Target, a cyclic nucleotide-binding domain-containing protein from the Terrabacteria group (possibly a single domain of it): MATSEAIDLLSKVPLFSECSPREIEAISRTAKEVSHREGDVLAREGEAGIGFFMILDGTALVEVGGSERASLREGDFFGEISLLDEGPRTATVRAETPVRLLAIPAWTFKGLLEQYPSMAVKMLKVVAGRLRAASEDVTH

Starting design, a 69-residue minibinder: DPLVEEVKALIEEAKVAPPEMSGRIAANKTRVLYKLAEKYKNDKEKRKELLRLHDEGLSILERKVKMLQ

Predicted starting complex, target first:
């Protein structure tokens, strides 16, 4: 069961930004806290995505094709699309320090969306917002 | 484009499916739309087409979700 800190962080995830507090609580009930050691691979480029992970404590590095592209810290997340589709990971994520993660398995989340259709519609609106933002870029 | 045809098929499914299926259909539509948005992020004309498909599907699914309430 997720802490109040984890629930607050979940409410800030863009994919969940339209969700009510009740819906965030429902999402949080699908989540488990998981710990990893420094150096552990949290997601490997090319492997099937099996869930969403949010950093509760520690830092991680994002690597694409062996090149460091970004760092992630408390409140940052990866694997957002894996909640909807189990396609291949597009990056490797490796613990830079010991990390605590909030993990939401993809199969559990898919069941939640079927149980709460309004949540699924809200997530559809968020994805459309990403598409609209690209269309509204200044240079034309 | 197979992904665009998949979205169109999901819209047609939404029109005839019972309201109880709305969550599954919305989730599948979101998945496919997300992939399309990434695929065509640099193609303005395709993005406009995707927005039309989104709006059509969203209005259908919102109506059906209200029927569950």
């Amino acid at each position: 069961m997720a802490t109040s800190e984890a629930i607050d962080l979940l409410s800030k995830v863009p994919l969940f930004s339209e969700c009510s507090p009740r819906e965030i609580e429902a999402i949080s009930r699908t989540a488990k806290e998981v710990s990893h050691r420094e150096g552990d691979v949290l997601a490997r480029e090319g492997e099937a995505g099996i869930g969403f992970f949010m950093i509760l404590d520690g830092t991680a590095l994002v690597e694409v094709g062996g090149s460091e592209r970004a760092s992630l810290r408390e409140g940052d997340f990866f694997g957002e699309i894996s909640l909807l589709d189990e396609g291949p990971r597009t990056a490797t994520v490796r613990a830079e320090t010991p990390v605590r993660l909030l993990a939401i398995p993809a199969w559990t989340f898919k069941g939640l969306l079927e149980q709460y259709p309004s949540m699924a519609v809200k997530m559809l609106k968020v994805v459309a917002g990403r598409l609209r933002a690209a269309s509204e870029d200044v240079t034309h | 484009d197979p992904l665009v045809e998949e979205v169109k098929a999901l819209i047609e499914e939404a029109k005839v499916a019972p309201p109880e299926m709305s969550g599954r259909i919305a989730a599948n539509k979101t998945r496919v739309l997300y992939k399309l948005a990434e695929k065509y992020k640099n193609d303005k004309e395709k993005r406009k087409e995707l927005l039309r498909l989104h709006d059509e599907g969203l209005s259908i699914l919102e109506r059906k979700v209200k029927m569950l309430q």

The site was a largely helical face of the target. Its hydrophobic middle included I81, L84, L124, V127 and L131, with the charged E114, D85, K125, R130 and R132 around it. The starting binder covered it with helix 2, from R24 to A37, and helix 3, from R47 to L68.

Every structure here, like every rise, fall or tie in binding, was a computational estimate rather than a measurement. Each step applied one or more replacements to the baseline, the best design up to that point and initially the starting sequence.

The first step tested L68Y, and the predicted verdict was a loss. L68, at the end of binder helix 3, had rested against the target's P117. With tyrosine there, the complex could not be modelled with confidence, so the new contacts were unknown. A larger ring with a polar tip may have fitted that small nonpolar spot poorly. The baseline kept its leucine.

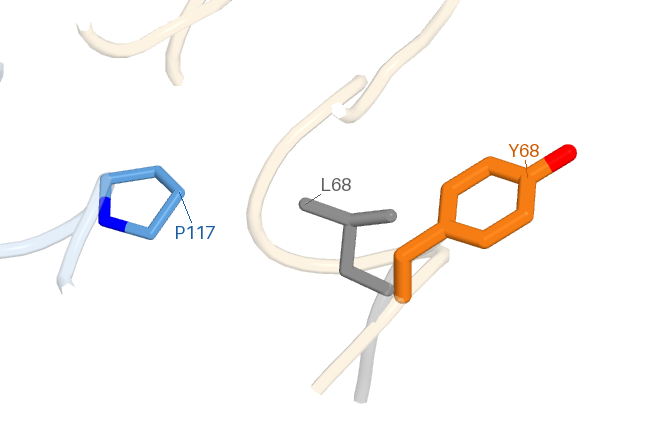
L68Y near target P117, with the old side chain in gray, the new one in orange and target residues in blue. Here and below, any dashes link polar atoms that lie close in one sampled model; the description keeps to bonds found in a majority of the models.

When L61V was introduced into the baseline, predicted binding was essentially unchanged. L61 on helix 3 had only grazed the target's V121 and L124, and the shorter valine still grazed V121. There was apparently little contact to lose, and the replacement was not kept.

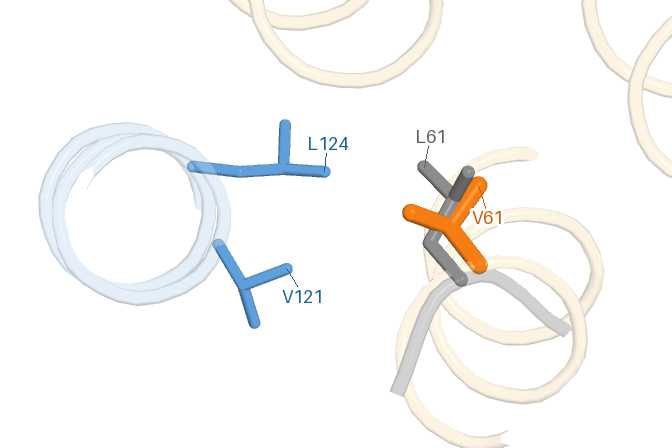
L61V with target V121 and L124.

Introducing A17S left the binder's predicted affinity where it was. The position lay in a binder loop, and neither alanine nor serine made lasting contact with the target, so the added hydroxyl had no partner there. The baseline stayed the same.

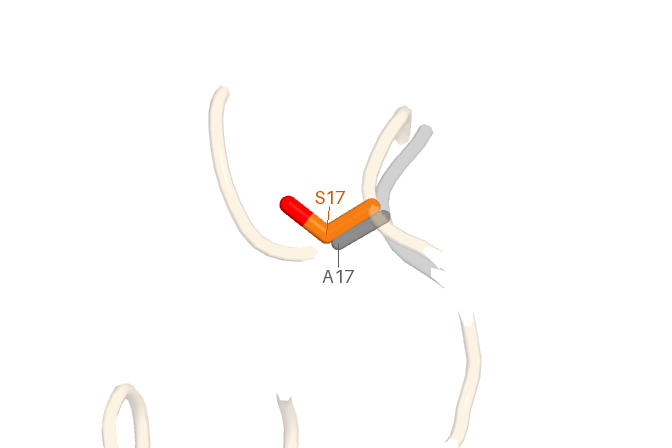
A17S, with no target residue near enough to be drawn.

For A26L/E62I, the computed verdict was a loss. A26 on helix 2 had sat against the target's A120 and V121, while E62 on helix 3 had touched V121 and formed a salt bridge with K125. The variant had no reliable modelled placement. Leucine may have crowded a space suited to alanine, and isoleucine could not pair with a lysine, but the two effects were not separated. Both replacements were dropped.

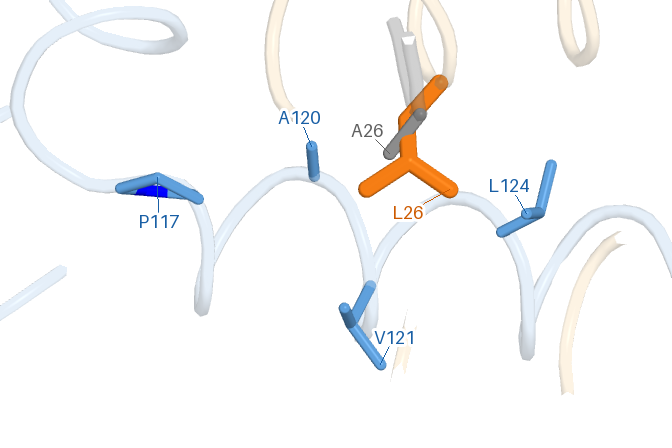
A26L with target P117, A120, V121 and L124.

With K35R/L50F in the baseline, modelled binding stayed about level. Arginine at binder position 35 preserved the lysine's contact and salt bridge with the target's D85, as might be expected of another long, positive side chain. Phenylalanine at 50 gave up the leucine's contact with target L131, at no evident cost to the pair. Neither was carried forward.

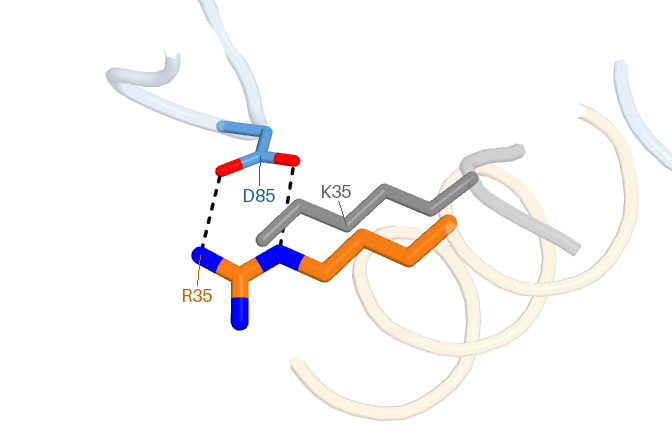
K35R with target D85.

Introducing T30I raised the predicted affinity. T30, in the middle of helix 2, had lain among the target's L84, L124 and V127. Isoleucine held these contacts and also reached M123, and trading a hydroxyl for hydrocarbon plausibly suited such nonpolar surroundings in this design. Elsewhere, binder L33 picked up target A128, while binder K35 lost its salt bridge with D85 and binder L50 its contact with L131. The T30I design became the baseline.

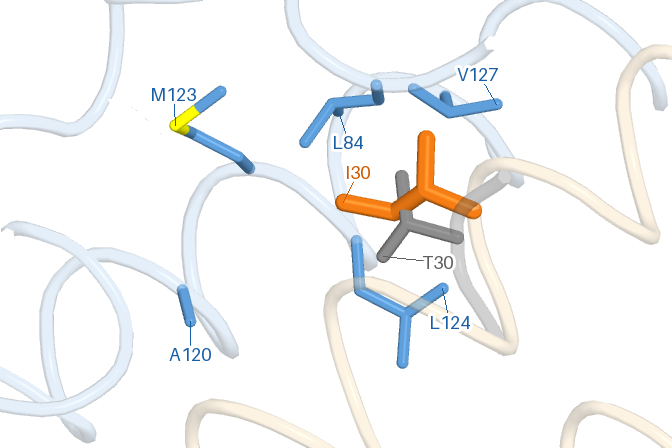
T30I with target L84, A120, M123, L124 and V127.

Next came K29L, with a predicted gain as the verdict. Both lysine and leucine at this helix 2 position leaned on the target's L124, but leucine did so without bringing a charge to a hydrophobic surface, which may explain the benefit. Binder K35 recovered its salt bridge with D85, and binder Y34 lay more closely against R130. The hydrogen bond from binder R47 moved from target S135 to the backbone of L131, and binder L33 drew away from V127 and A128. The baseline now carried K29L/T30I.

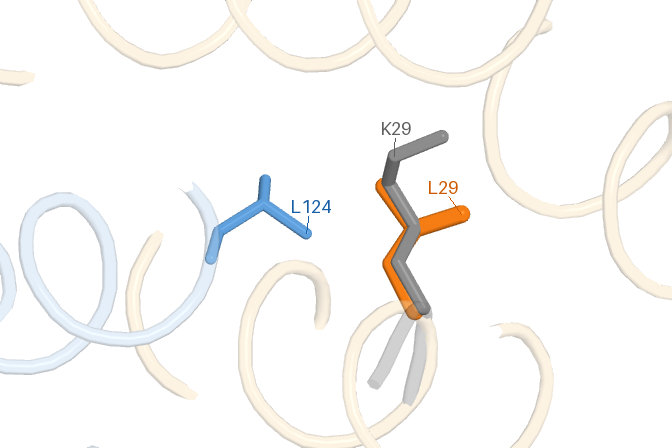
K29L with target L124.

When R47G was introduced, binding was predicted to remain much the same. R47, early in helix 3, had hydrogen-bonded to the backbone of target L131, and glycine made no persistent contact. A backbone hydrogen bond appeared between binder N42 and target A134, while binder Y34 lost touch with V127. The arginine's bond seemed dispensable, or was offset by the new one. R47 stayed in the baseline.

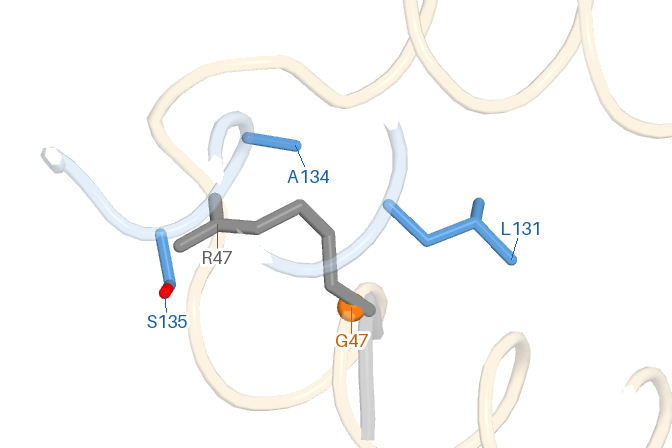
R47G with target L131, A134 and S135.

Introducing V7A/I30T maintained the computed affinity. Position 7 on binder helix 1 had no regular target contact with either residue. The restored threonine at 30 touched the target's L84, M123, L124 and V127, just as isoleucine had, and added a hydrogen bond to the backbone of L124. Binder E38 also formed a salt bridge with R130. With L29 present, threonine apparently could fill this spot adequately, although V7A complicated the comparison. The pair was not adopted.

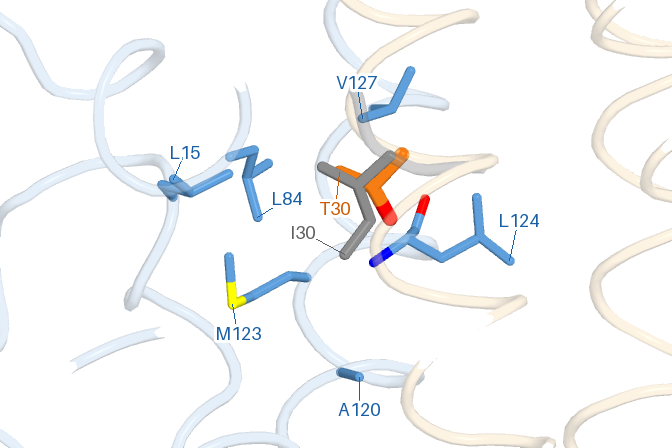
I30T with target L15, L84, A120, M123, L124 and V127.

The predicted verdict on K44R/H54F was neutral. On helix 3, K44 had merely brushed the target's S135, whereas arginine lay against it and hydrogen-bonded to the backbones of S135 and D137. H54 had contacted target L124, A128 and L131 and bonded to the L124 backbone, but phenylalanine, which has no ring nitrogen for such a bond, only skimmed L124. Helix 2 also gained some contacts and lost others. A benefit at 44 may have cancelled a cost at 54, but neither was tested alone, and neither was kept.

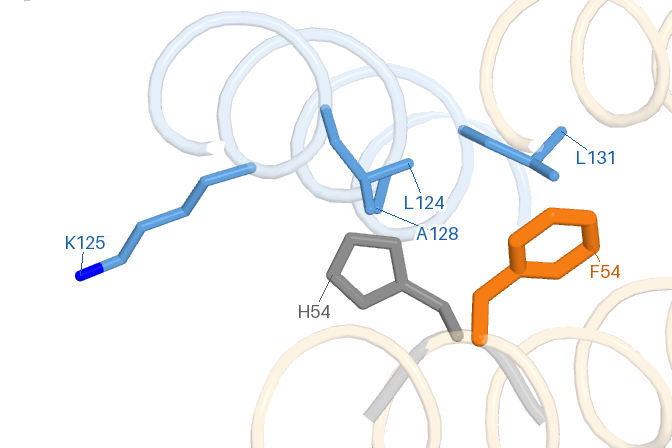
H54F with target L124, K125, A128 and L131.

When R47W was put into the baseline, predicted binding weakened. Tryptophan spread over the target's L131, A134 and S135 in place of the arginine's backbone hydrogen bond. Binder D55 gained a salt bridge with R132, but binder L50 lost contact with L131 and binder L51 with A128. Since glycine had been tolerated here, the missing bond was an unlikely explanation, and the bulky ring more probably disturbed the seating of helix 3. The replacement was discarded.

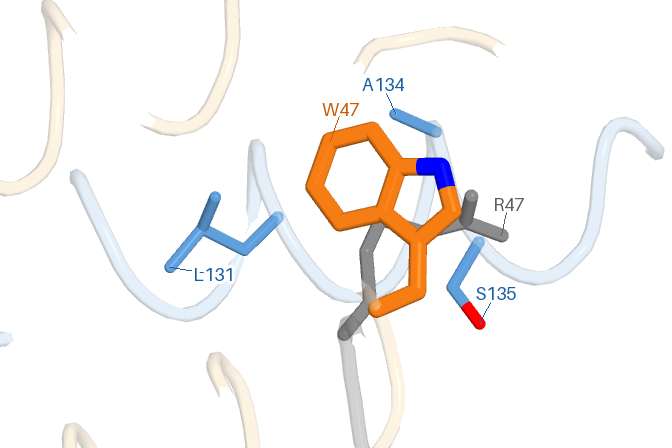
R47W with target L131, A134 and S135.

Introducing G23S had little effect on the expected affinity. G23 on helix 2 had been at the very edge of contact with the target's L113, E114, P117 and A120. Serine settled against P117, while binder Y34 lost its contact with V127. There seemed to be room for a small side chain but no net reward, so glycine remained.

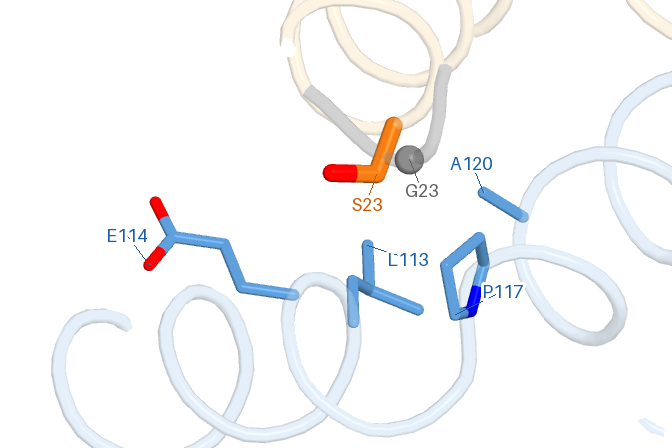
G23S with target L113, E114, P117 and A120.

L33N/L68V was evaluated next and gave a predicted loss. Binder L33 had only lightly touched the target's L124 and V127, and asparagine instead put a polar amide against the hydrophobic L131. Valine at 68 no longer reached target P117. Either could have been costly, though the result agreed with L68Y in suggesting that leucine fitted position 68 well. The baseline was retained.

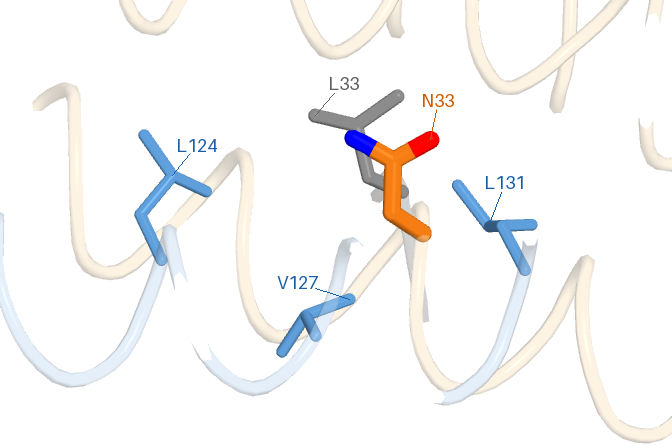
L33N with target L124, V127 and L131.

When R31Y/L61D was introduced, predicted binding fell sharply. R31 on helix 2 had lain along the target's L84 and D85, and L61 had been at the fringe of V121 and L124. No dependable bound structure emerged. Tyrosine removed a positive charge beside an acidic residue, and aspartate put a negative one near a nonpolar patch where valine had been harmless. Either or both could have been responsible, and both were dropped.

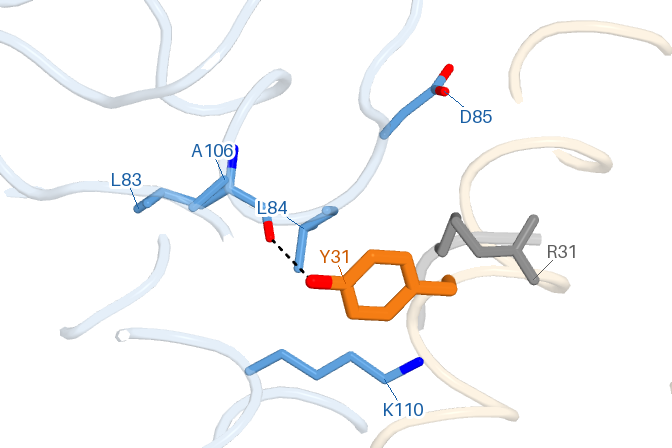
R31Y with target L83, L84, D85, A106 and K110.

Introducing A17S/I30T preserved the predicted affinity. Binder S17 again stayed clear of the target, and binder T30 again met L84, M123, L124 and V127 and bonded to the L124 backbone. This second neutral reversion suggested that isoleucine's earlier advantage depended on its context, and had faded once L29 was beside it. The baseline continued with I30.

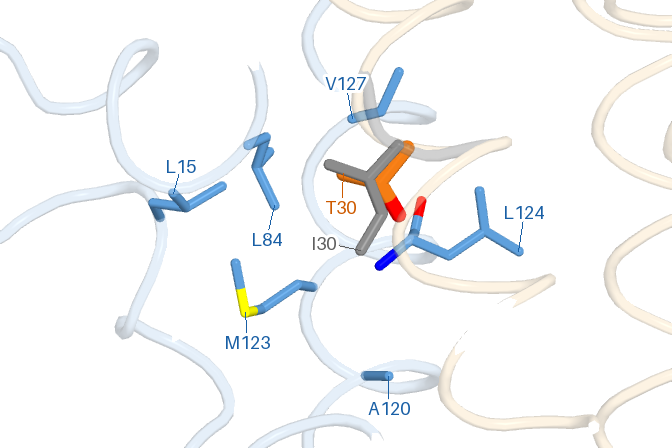
I30T with target L15, L84, A120, M123, L124 and V127.

For L33F/Y34W on helix 2, the computed verdict was a gain. Phenylalanine exchanged the leucine's marginal contacts for a firmer one with the target's L131. Y34 had touched target E80, I81, V127 and R130, with hydrogen bonds to E80 and R130. Tryptophan gave up those bonds and V127, but remained against E80, I81 and R130 and extended to L15. The salt bridge between binder E62 and target K125 also disappeared. Broader aromatic coverage seemingly outweighed the lost polar contacts, although the credit could not be divided between the rings. Both joined K29L/T30I in the baseline.

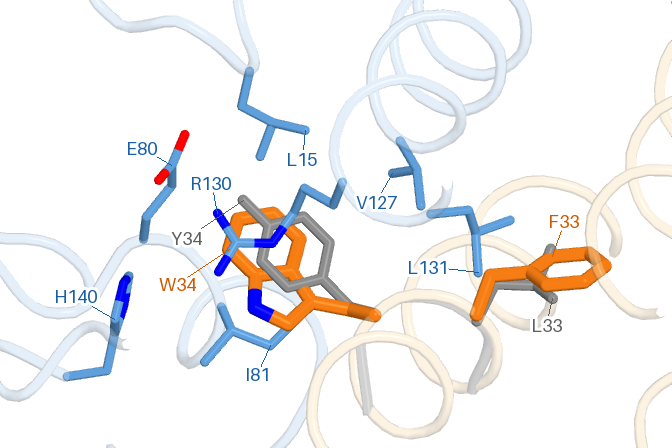
L33F/Y34W with target L15, E80, I81, V127, R130, L131 and H140.

When R24D/R31H was introduced, binding was predicted to be far weaker. Binder R24 had formed a salt bridge with the target's E114, and aspartate placed a like charge next to that glutamate. Histidine at 31 stayed against target L84 and D85 and bonded to the L84 backbone, but would be mostly uncharged. The binder's E62 regained its salt bridge with K125 without rescuing the design. Repulsion at 24 was a likely contributor, as was the reduced positive charge near D85, though neither was isolated. The pair was rejected.

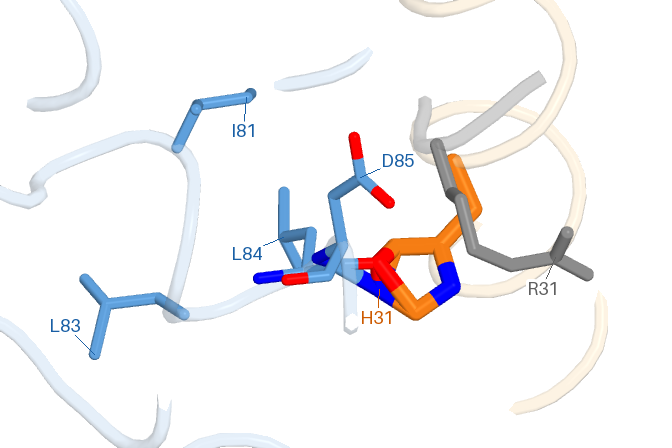
R31H with target I81, L83, L84 and D85.

Introducing R24K kept the predicted affinity about the same. Lysine still touched the target's E114, though without the salt bridge, and the bridge from binder E62 to K125 returned. This suggested that avoiding a negative charge at 24 mattered more than the exact pairing. The baseline kept R24.

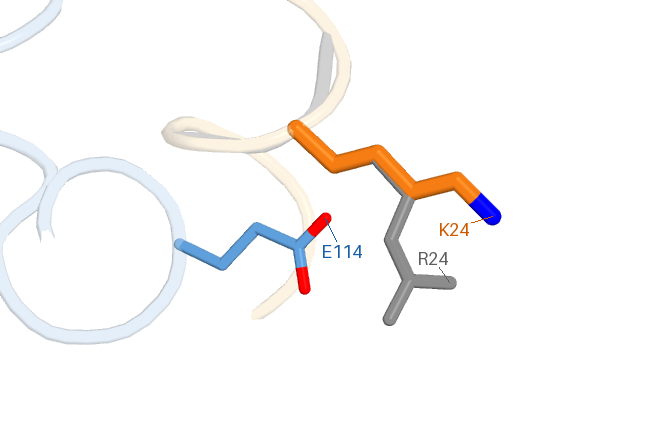
R24K with target E114.

The best design overall was K29L/T30I/L33F/Y34W, which had a confidently modelled interface and was predicted to bind far better than the start.

Final sequence: DPLVEEVKALIEEAKVAPPEMSGRIAANLIRVFWKLAEKYKNDKEKRKELLRLHDEGLSILERKVKMLQ

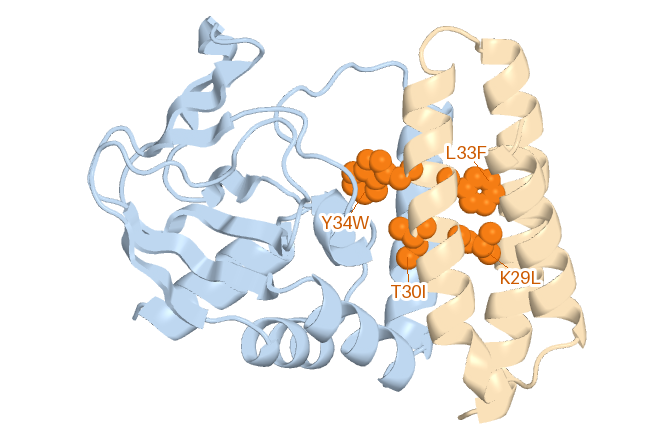
The final complex, with the target in pale blue, the binder in pale orange and the side chains that differ from the start as orange spheres.

For this target, the predictions favored a hydrophobic center on binder helix 2, where all the retained replacements lay. That meant leucine at 29 against the target's L124, isoleucine at 30 among L84, M123, L124 and V127, and the aromatic pair F33 and W34 over L131 and the patch formed by L15, E80, I81 and R130. Threonine served about as well at 30 once L29 was present. Around this center, the favored designs kept positive side chains at 24, 31 and 35, facing the target's E114 and D85, and a small alanine at 26 against A120. On helix 3, they kept L50, L51, H54 and L58 along the target helix from L124 to R132, with V65 and L68 covering P117.

The predictions disfavored tryptophan at 47 and tyrosine at 68. On the less certain evidence of paired replacements, they also argued against aspartate at 24 or 61, leucine at 26, asparagine at 33, isoleucine at 62 and valine at 68, and against giving up R31, which was replaced in both of the largest losses.